The target was an RHS repeat domain-containing protein from Pseudomonas, possibly represented here by a single domain. Its binding site extended across β-strands and their connecting loops, where leucines and aromatic residues lay among polar and charged side chains.

Target sequence: LQDRLITEHQGWGTTRYEYDALGQLSQCRLPDGSKLDYHHQRGGQLSSIDLNGSRLTTHQFSAGREQQRQQGLLLSQYQYDEQGRLQAHSVSQQDRHLFHRHYAYDATGNLAGVNDSRKGNRSYHYDPLDRLINVRGTTPESFAH

Starting minibinder, 76 residues: MNLDDPFIAVTKNGTLYLLEVDEEPAELTPIDPDDLELSEETREELEEIVREAKEKGDTVLIYFDEDGNLRKEILN

Modelled complex:
């Protein structure tokens, strides 16, 4: 992305990308003329994104890992295992819990399970060559289809 | 289109964007609502939100609550 400032025309319009002096994406002009502004904190970590001047997201990092993300009234909180892999993600709205996920990994580092309070649990099983061979679980019906 | 954590931004021009915050950096991807895997009832609800946002000149975020119901938050 750093060496790819693109004005790209597609059937619905043109997307334009701009970068700051450190090569970080700083602005995107969307096809409908809307503008995304990306703000970075010291160390290059994204701190916030604005859409048309309104705050869309904010991001908080600790020890190089995103701990919290605010998206409007929604708050995401993240926890990591000792190896730095995402272990838990919870989402709340003004202190009301909406859902959470817990991620489990096998001894070789493959994603082995996802427990999701809204969408149900999945387990992923691999052969000795780390190739996915089976997915098992239940999926609560969260949306009408 | 996967809606595992669907946060959809509707601009004041009525354009729909899928907010993909699991990627770094977070991106808005323009979408056609017909490409979303929504029930007909939910699709009609989404279309009403889009129409109101365009009429009022609002920018809104859309998400699904604990019970799977569509909710909106106005950002203006």
């Amino acid at each position: 992305l750093q060496d790819r400032l693109i004005t790209e025309h597609q059937g619905w319009g043109t997307t334009r990308y701009e970068y700051d002096a450190l090569g970080q994406l700083s602005q995107c002009r969307l096809p409908d003329g809307s503008k995304l502004d990306y703000h970075h904190q010291r160390g290059g970590q994204l701190s916030s994104i604005d859409l048309n001047g309104s705050r869309l997201t904010t991001h908080q990092f600790s020890a190089g890992r995103e701990q919290q993300r605010q998206q409007g009234l929604l708050l995401s909180q993240y926890q990591y295992d000792e190896q730095g892999r995402l272990q838990a993600h919870s989402v709340s709205q003004q202190d009301r819990h909406l859902f959470h996920r817990h991620y489990a990994y096998d001894a070789t580092g493959n994603l082995a399970g996802v427990n999701d309070s809204r969408k149900g649990n999945r387990s992923y099983h691999y052969d000795p060559l780390d190739r996915l061979i089976n997915v098992r679980g239940t999926t609560p019906e969260s949306f009408a289809h | 289109m996967n809606l595992d954590d669907p946060f959809i931004a509707v601009t004041k021009n009525g354009t729909l964007y899928l907010l993909e915050v699991d990627e770094e950096p977070a991106e808005l991807t323009p979408i056609d609502p017909d490409d979303l895997e929504l029930s007909e009832e939910t699709r009609e609800e989404l279309e009403e939100i889009v129409r109101e946002a365009k009429e009022k000149g609002d920018t809104v975020l859309i998400y699904f609550d604990e019970d799977g119901n569509l909710r909106k938050e106005i950002l203006n």

All structures and binding outcomes described here were computed, and none was measured in an assay. Each candidate carried substitutions in the binder and was compared with the reference, the best design up to that point.

## Candidate 1: positions 21 and 63

Val21Arg/Tyr63Phe left predicted affinity essentially unchanged, so the starting design remained the reference. In its loop, Val21 had rested against target Arg69 and made a backbone hydrogen bond to it, whereas arginine only grazed it. On strand 4, Phe63 lost the hydrogen bond to target Gln93 but packed against Leu74, Gln93 and Leu98. Gains and losses may have cancelled.

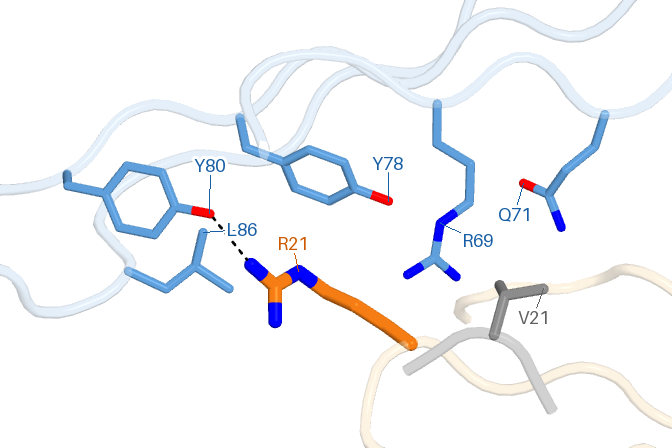
Val21Arg near target Arg69 and Tyr78, with the old side chain gray, the new one orange and target residues blue. The close-ups each come from a single predicted structure, whose polar contacts are dashed; only those that persist from model to model count as bonds in the text.

## Candidate 2: positions 63 and 75

Predicted affinity decreased sharply with Tyr63Gln/Leu75Asp. Tyr63 had contacted target Leu74 and Gln93, while loop residue Leu75 lay loosely beside target Ser54, Arg55 and Leu56. Both replacements removed nonpolar surface near leucines, a plausible cost, but the complex could not be modelled reliably.

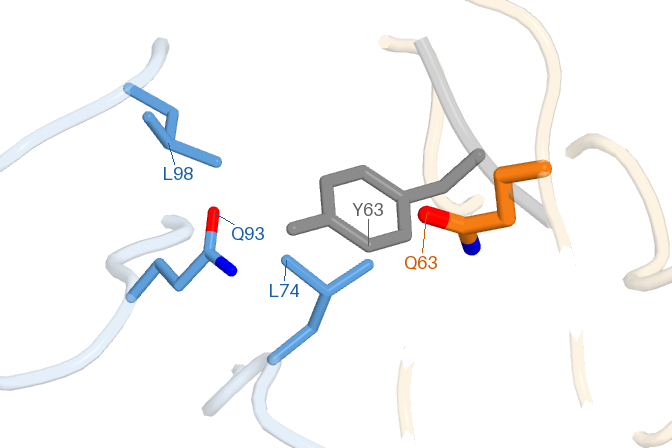
Tyr63Gln with target Leu74, Gln93 and Leu98.

## Candidate 3: position 21

Val21Asp increased predicted affinity and was carried forward. Aspartate gave up the backbone hydrogen bond to target Arg69 and only brushed Arg69, Gln71, Tyr78 and His89. Its negative charge may have suited the nearby arginine. Elsewhere, binder Tyr17 gained a hydrogen bond to the backbone of target Asp32, and binder Leu75 settled against target Leu56.

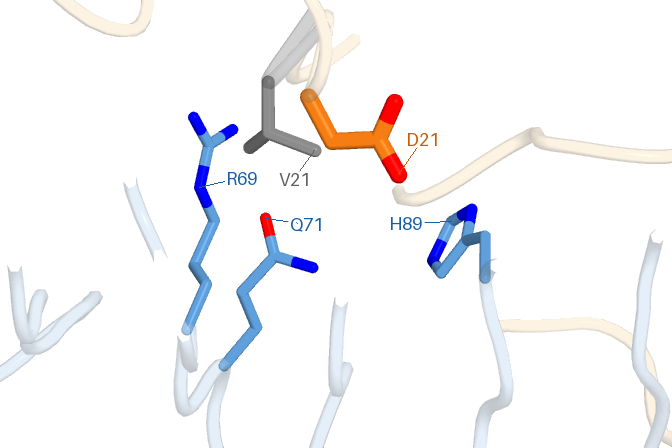
Val21Asp beside target Arg69, Gln71 and His89.

## Candidate 4: positions 21 and 45

Asp21Pro/Glu45Gln was expected to hurt binding. Proline restored the backbone hydrogen bond to target Arg69, and position 45, in helix 1, made no lasting target contact in either form. Losing the carboxylate at 21 may have outweighed the recovered bond, although the two effects were not separated.

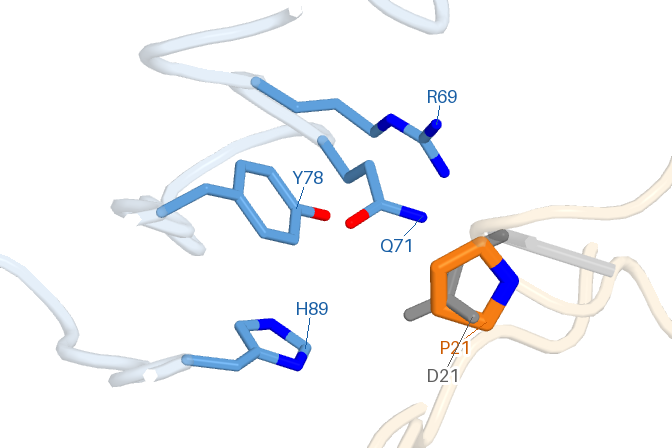
Asp21Pro among target Arg69, Gln71, Tyr78 and His89.

## Candidate 5: positions 28 and 32

Leu28Lys/Asp32Leu caused a large decrease in predicted affinity. Leu28, on strand 3, had packed against target Leu36 and Leu56, and the binder's loop residue Asp32 against target Trp12. No dependable binding geometry emerged, but placing a charged lysine among leucines was a likely penalty.

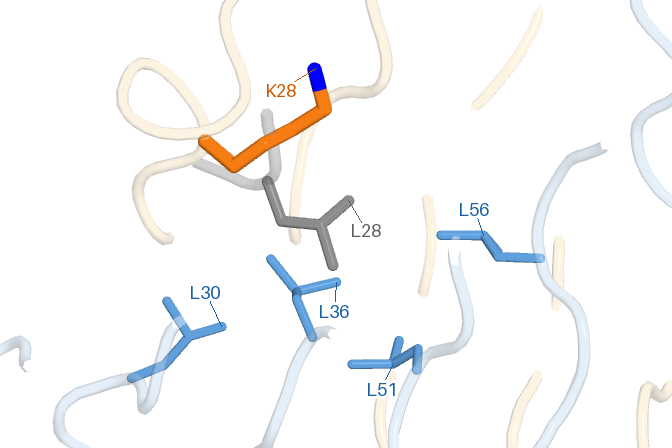
Leu28Lys with target Leu30, Leu36, Leu51 and Leu56.

## Candidate 6: position 75

Leu75Phe alone greatly decreased predicted affinity. Leucine had lain against target Leu56, with its backbone hydrogen-bonded to target Ser54. The larger, rigid ring may not have fitted there, though the binder's placement was too uncertain to confirm this.

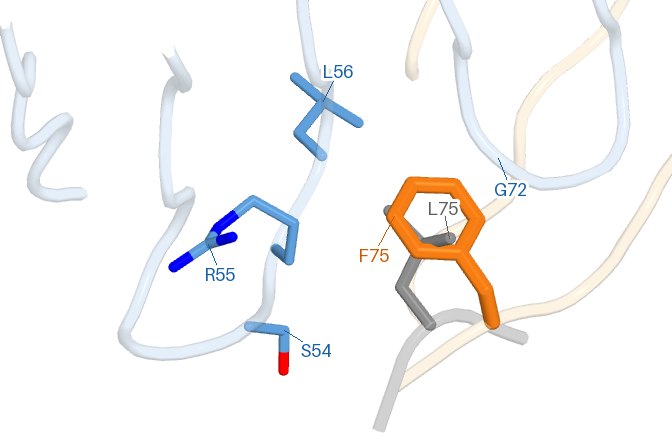
Leu75Phe near target Ser54, Arg55 and Leu56.

## Candidate 7: positions 21 and 25

With Asp21Glu/Pro25Ile, predicted affinity decreased. Glutamate kept glancing contacts with target Arg69 and Gln71 but not Tyr78 or His89, and loop residue 25 lost its light touch on target Tyr38 and Leu46. Because charge was preserved, side-chain length or the loss of proline's rigidity may have mattered.

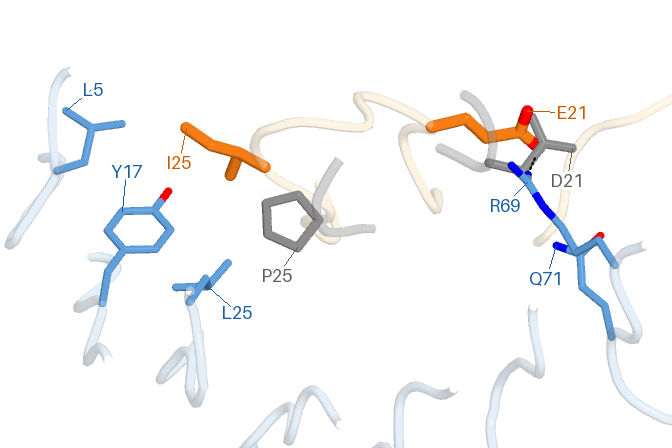
Asp21Glu/Pro25Ile, with the old binder laid onto the new pose and target residues including Arg69 and Gln71.

## Candidate 8: positions 30 and 32

Pro30Ile/Asp32Thr lowered predicted affinity. Both original residues had packed against target Trp12. On strand 3, Ile30 kept that contact and added target Pro31, whereas Thr32 disengaged. The cost could have come from that lost contact or from removing proline's backbone constraint.

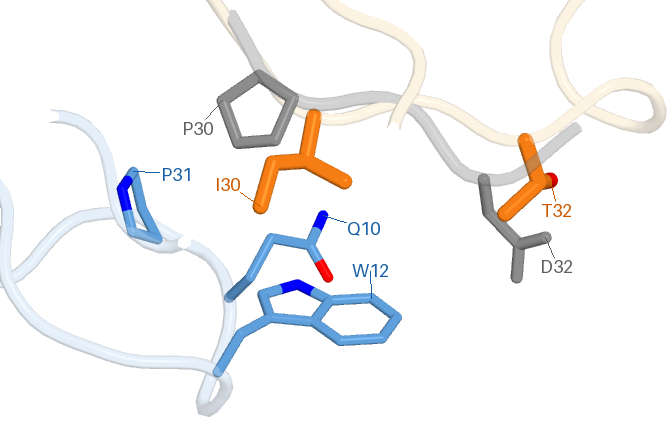
Pro30Ile/Asp32Thr beside target Gln10, Trp12 and Pro31.

## Candidate 9: positions 23 and 59

Predicted affinity increased with Glu23Pro/Thr59Asn, which became the reference. Glu23 had only skimmed target Arg69, whereas proline packed against target Tyr78 and Leu86. In another loop, Asn59 preserved threonine's contact with target Leu51 and added a hydrogen bond to Asn52. Binder Asp21 also formed a salt bridge with target Arg69. The nonpolar ring, the new amide or both could have been responsible.

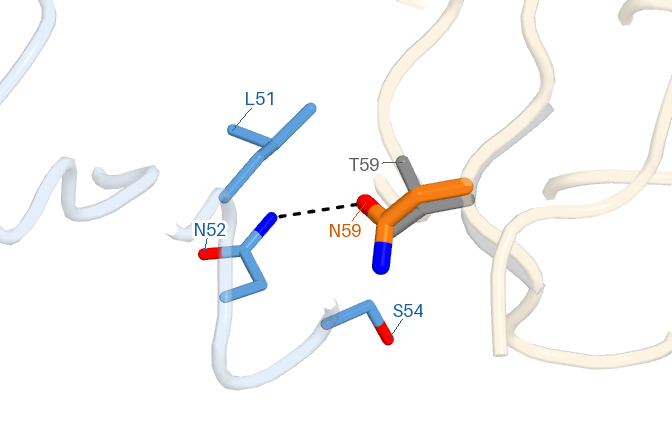
Thr59Asn with target Leu51, Asn52 and Ser54.

## Candidate 10: positions 15 and 17

Thr15Lys/Tyr17Leu, both on strand 2, decreased predicted affinity. Threonine and tyrosine had each hydrogen-bonded to target Asp32. Lys15 still touched that aspartate, Leu17 touched target Leu30, and both reached target Trp12, but their hydrogen bonds were gone. Packing apparently did not replace them.

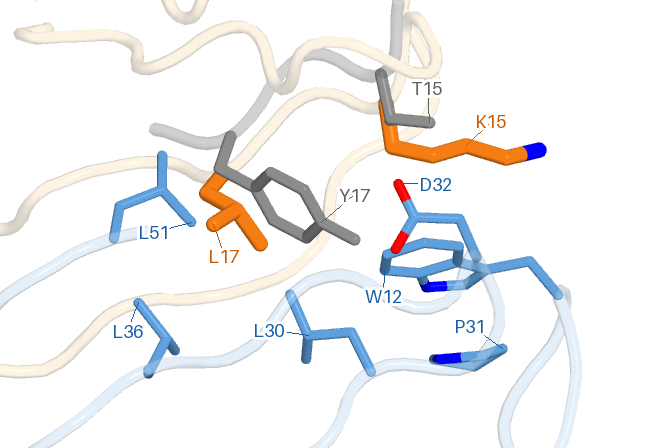
Thr15Lys/Tyr17Leu near target Trp12, Leu30 and Asp32.

## Candidate 11: position 17

Tyr17Arg was expected to hurt binding severely. Tyrosine had covered target Leu30 and Pro31 while hydrogen-bonding to both the side chain and backbone of target Asp32. The variant yielded no trustworthy complex. Despite its complementary charge, arginine probably could not reproduce this pairing of flat ring and positioned hydroxyl.

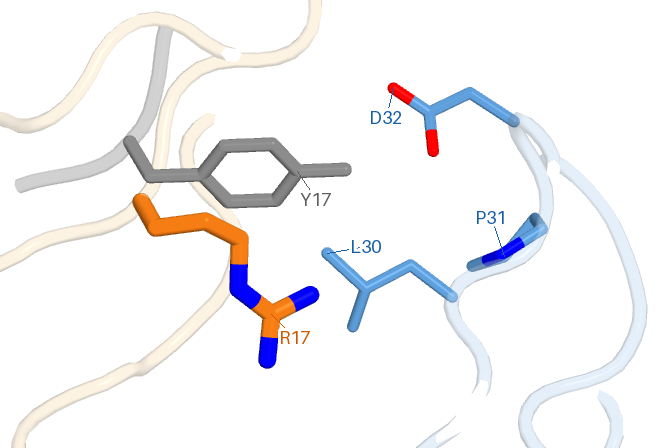
Tyr17Arg with target Leu30, Pro31 and Asp32.

## Candidate 12: positions 13 and 64

A decrease in predicted affinity followed Asn13Leu/Phe64Asn. Loop residue 13 still touched target Asp32 but, lacking its amide, no longer hydrogen-bonded to that residue's backbone. Position 64, on strand 4, kept its backbone bond to target Arg118. The lost bond was one possible cause, and disturbed packing within the binder another.

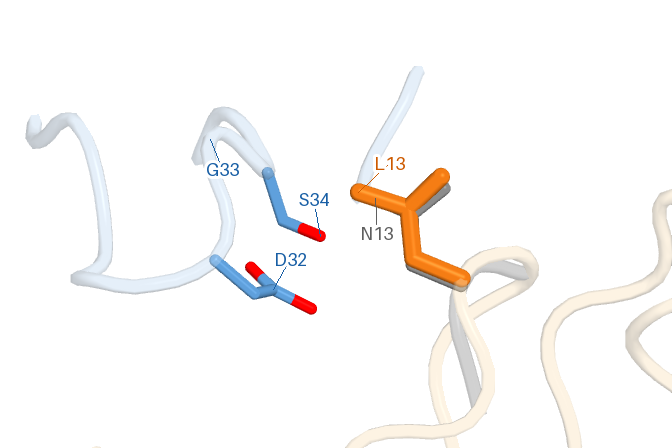
Asn13Leu beside target Asp32, Gly33 and Ser34.

## Candidate 13: positions 2 and 15

Asn2Tyr/Thr15Asn reduced predicted affinity. Neither residue at loop position 2 engaged the target steadily, and Asn15 hydrogen-bonded to target Asp32 as threonine had. These local contacts did not explain the result, although binder Asp5 lost its salt bridge with target Arg101.

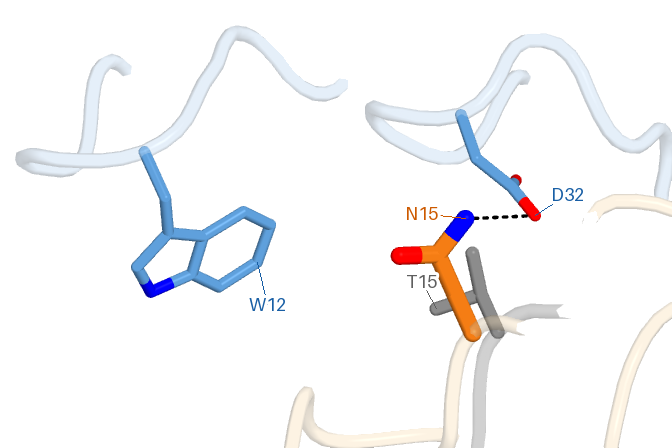
Thr15Asn near target Trp12 and Asp32.

## Candidate 14: positions 7 and 26

Phe7Ile/Ala26Val was expected to help binding, and both substitutions were retained. On strand 1, isoleucine kept the contact with target Leu74 but relinquished Val91 and Phe99. Loop residue 26 advanced from marginal contacts to packing against target Ile49. Valine's extra nonpolar bulk offered a plausible explanation, but it was not tested alone.

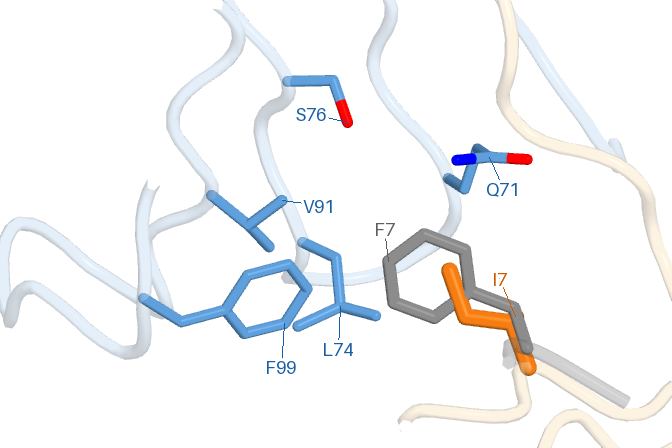
Phe7Ile among target Leu74, Val91 and Phe99.

## Candidate 15: position 32

Asp32Ser made no appreciable difference to predicted affinity and was not adopted. Serine rested against target Trp12, which the binder's aspartate only grazed in this reference. A negative charge therefore seemed dispensable here.

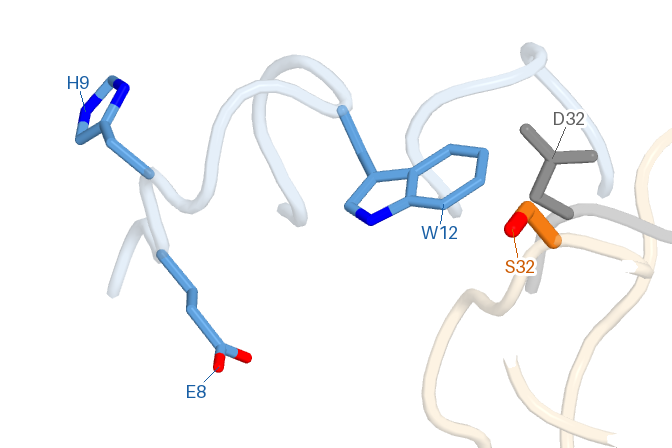
Asp32Ser with target Glu8, His9 and Trp12.

## Candidate 16: positions 6 and 74

Pro6Lys/Ile74Val raised predicted affinity and became the reference. Position 74, on strand 5, made no steady target contact before or after. Pro6 had made none either, and lysine brought a normally unfavorable positive charge near target Arg101 and Lys119. However, binder Asn2 and Asp4 gained backbone hydrogen bonds to target Lys119 and Arg118, respectively. Removing proline may have let the N-terminal loop settle more closely.

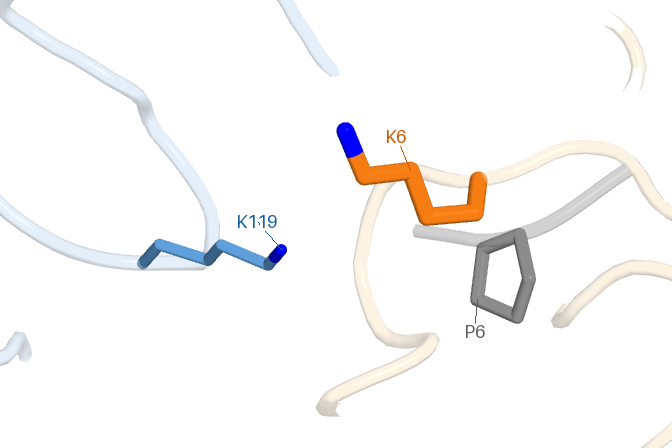
Pro6Lys near target Lys119.

## Candidate 17: positions 9 and 64

Predicted affinity fell steeply with Ala9Phe/Phe64Tyr. On strand 1, alanine had scarcely reached target Leu51, whereas phenylalanine packed against Leu51 and Leu56. Tyr64 retained the backbone bond to target Arg118, but binder Asn2 lost its hold on target Lys119. Added bulk at either position may have shifted the binder despite the new hydrophobic contact.

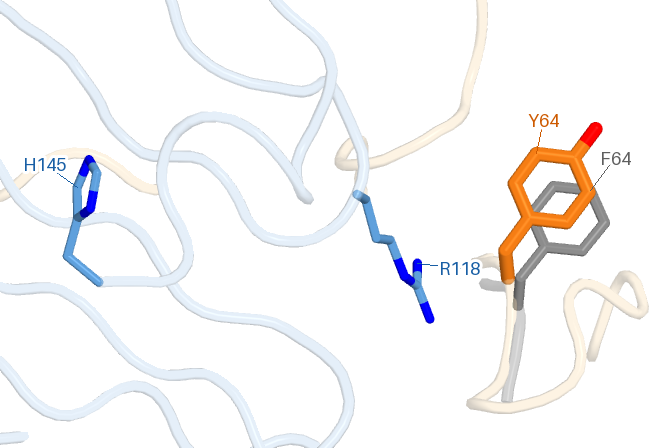
Phe64Tyr beside target Arg118 and His145.

## Candidate 18: positions 17 and 31

Tyr17Phe/Ile31Tyr strongly decreased predicted affinity. Without the hydroxyl, residue 17 lost its hydrogen bonds to target Asp32 and lay among target Leu30, Leu36, Leu51 and Leu56. Loop residue 31 lost its faint contact with target Trp12. The result was consistent with an important role for the hydroxyl, although Tyr31 may have contributed.

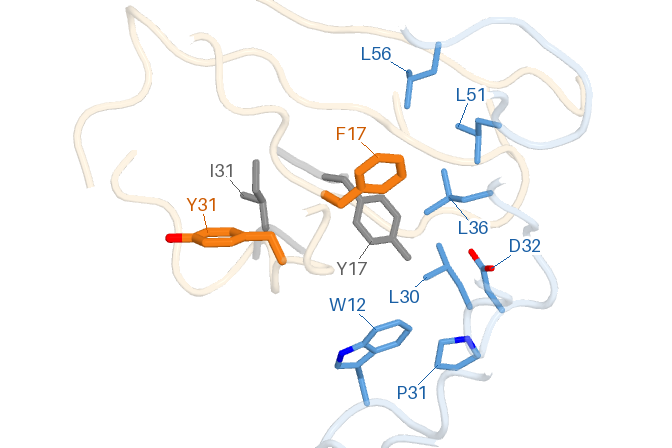
Tyr17Phe/Ile31Tyr with target Trp12, Leu30, Asp32 and neighboring residues.

## The resulting design

Candidate 16 was the best overall, with predicted affinity far above that of the starting design. It carried Pro6Lys/Phe7Ile/Val21Asp/Glu23Pro/Ala26Val/Thr59Asn/Ile74Val.

Final sequence: MNLDDKIIAVTKNGTLYLLEDDPEPVELTPIDPDDLELSEETREELEEIVREAKEKGDNVLIYFDEDGNLRKEVLN

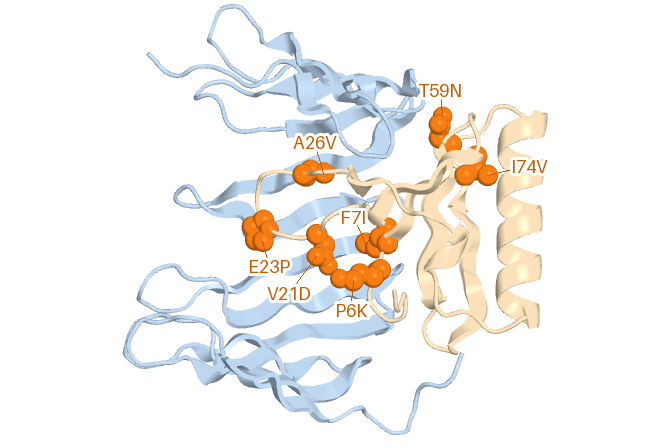
The final complex, with the target pale blue, the binder pale orange and side chains differing from the start shown as orange spheres.

The predictions favored a binder that surrounded target Asp32 with hydrogen bonds from Thr11, Asn13, Thr15 and Tyr17; every candidate that replaced this tyrosine fared worse. Nonpolar target surfaces were matched by moderately sized binder residues: Ile7 against Leu74, Pro23 against Tyr78 and Leu86, Val26 against Ile49, and Leu28 against Leu30, Leu36 and Leu56. The favored design also had aspartate at 21, Asn59 bonded to target Asn52, an aromatic ring at 63, and an N-terminal loop engaging target Arg101, Arg118 and Lys119 through its backbone and Asp5.

The predictions argued against arginine at binder position 17 and phenylalanine in place of Leu75. With less certainty, because the substitutions came in pairs, they also disfavored charge at 28 or 75, a bulky ring at 9, and exchanging hydrogen bonds to target Asp32 for more hydrophobic contact.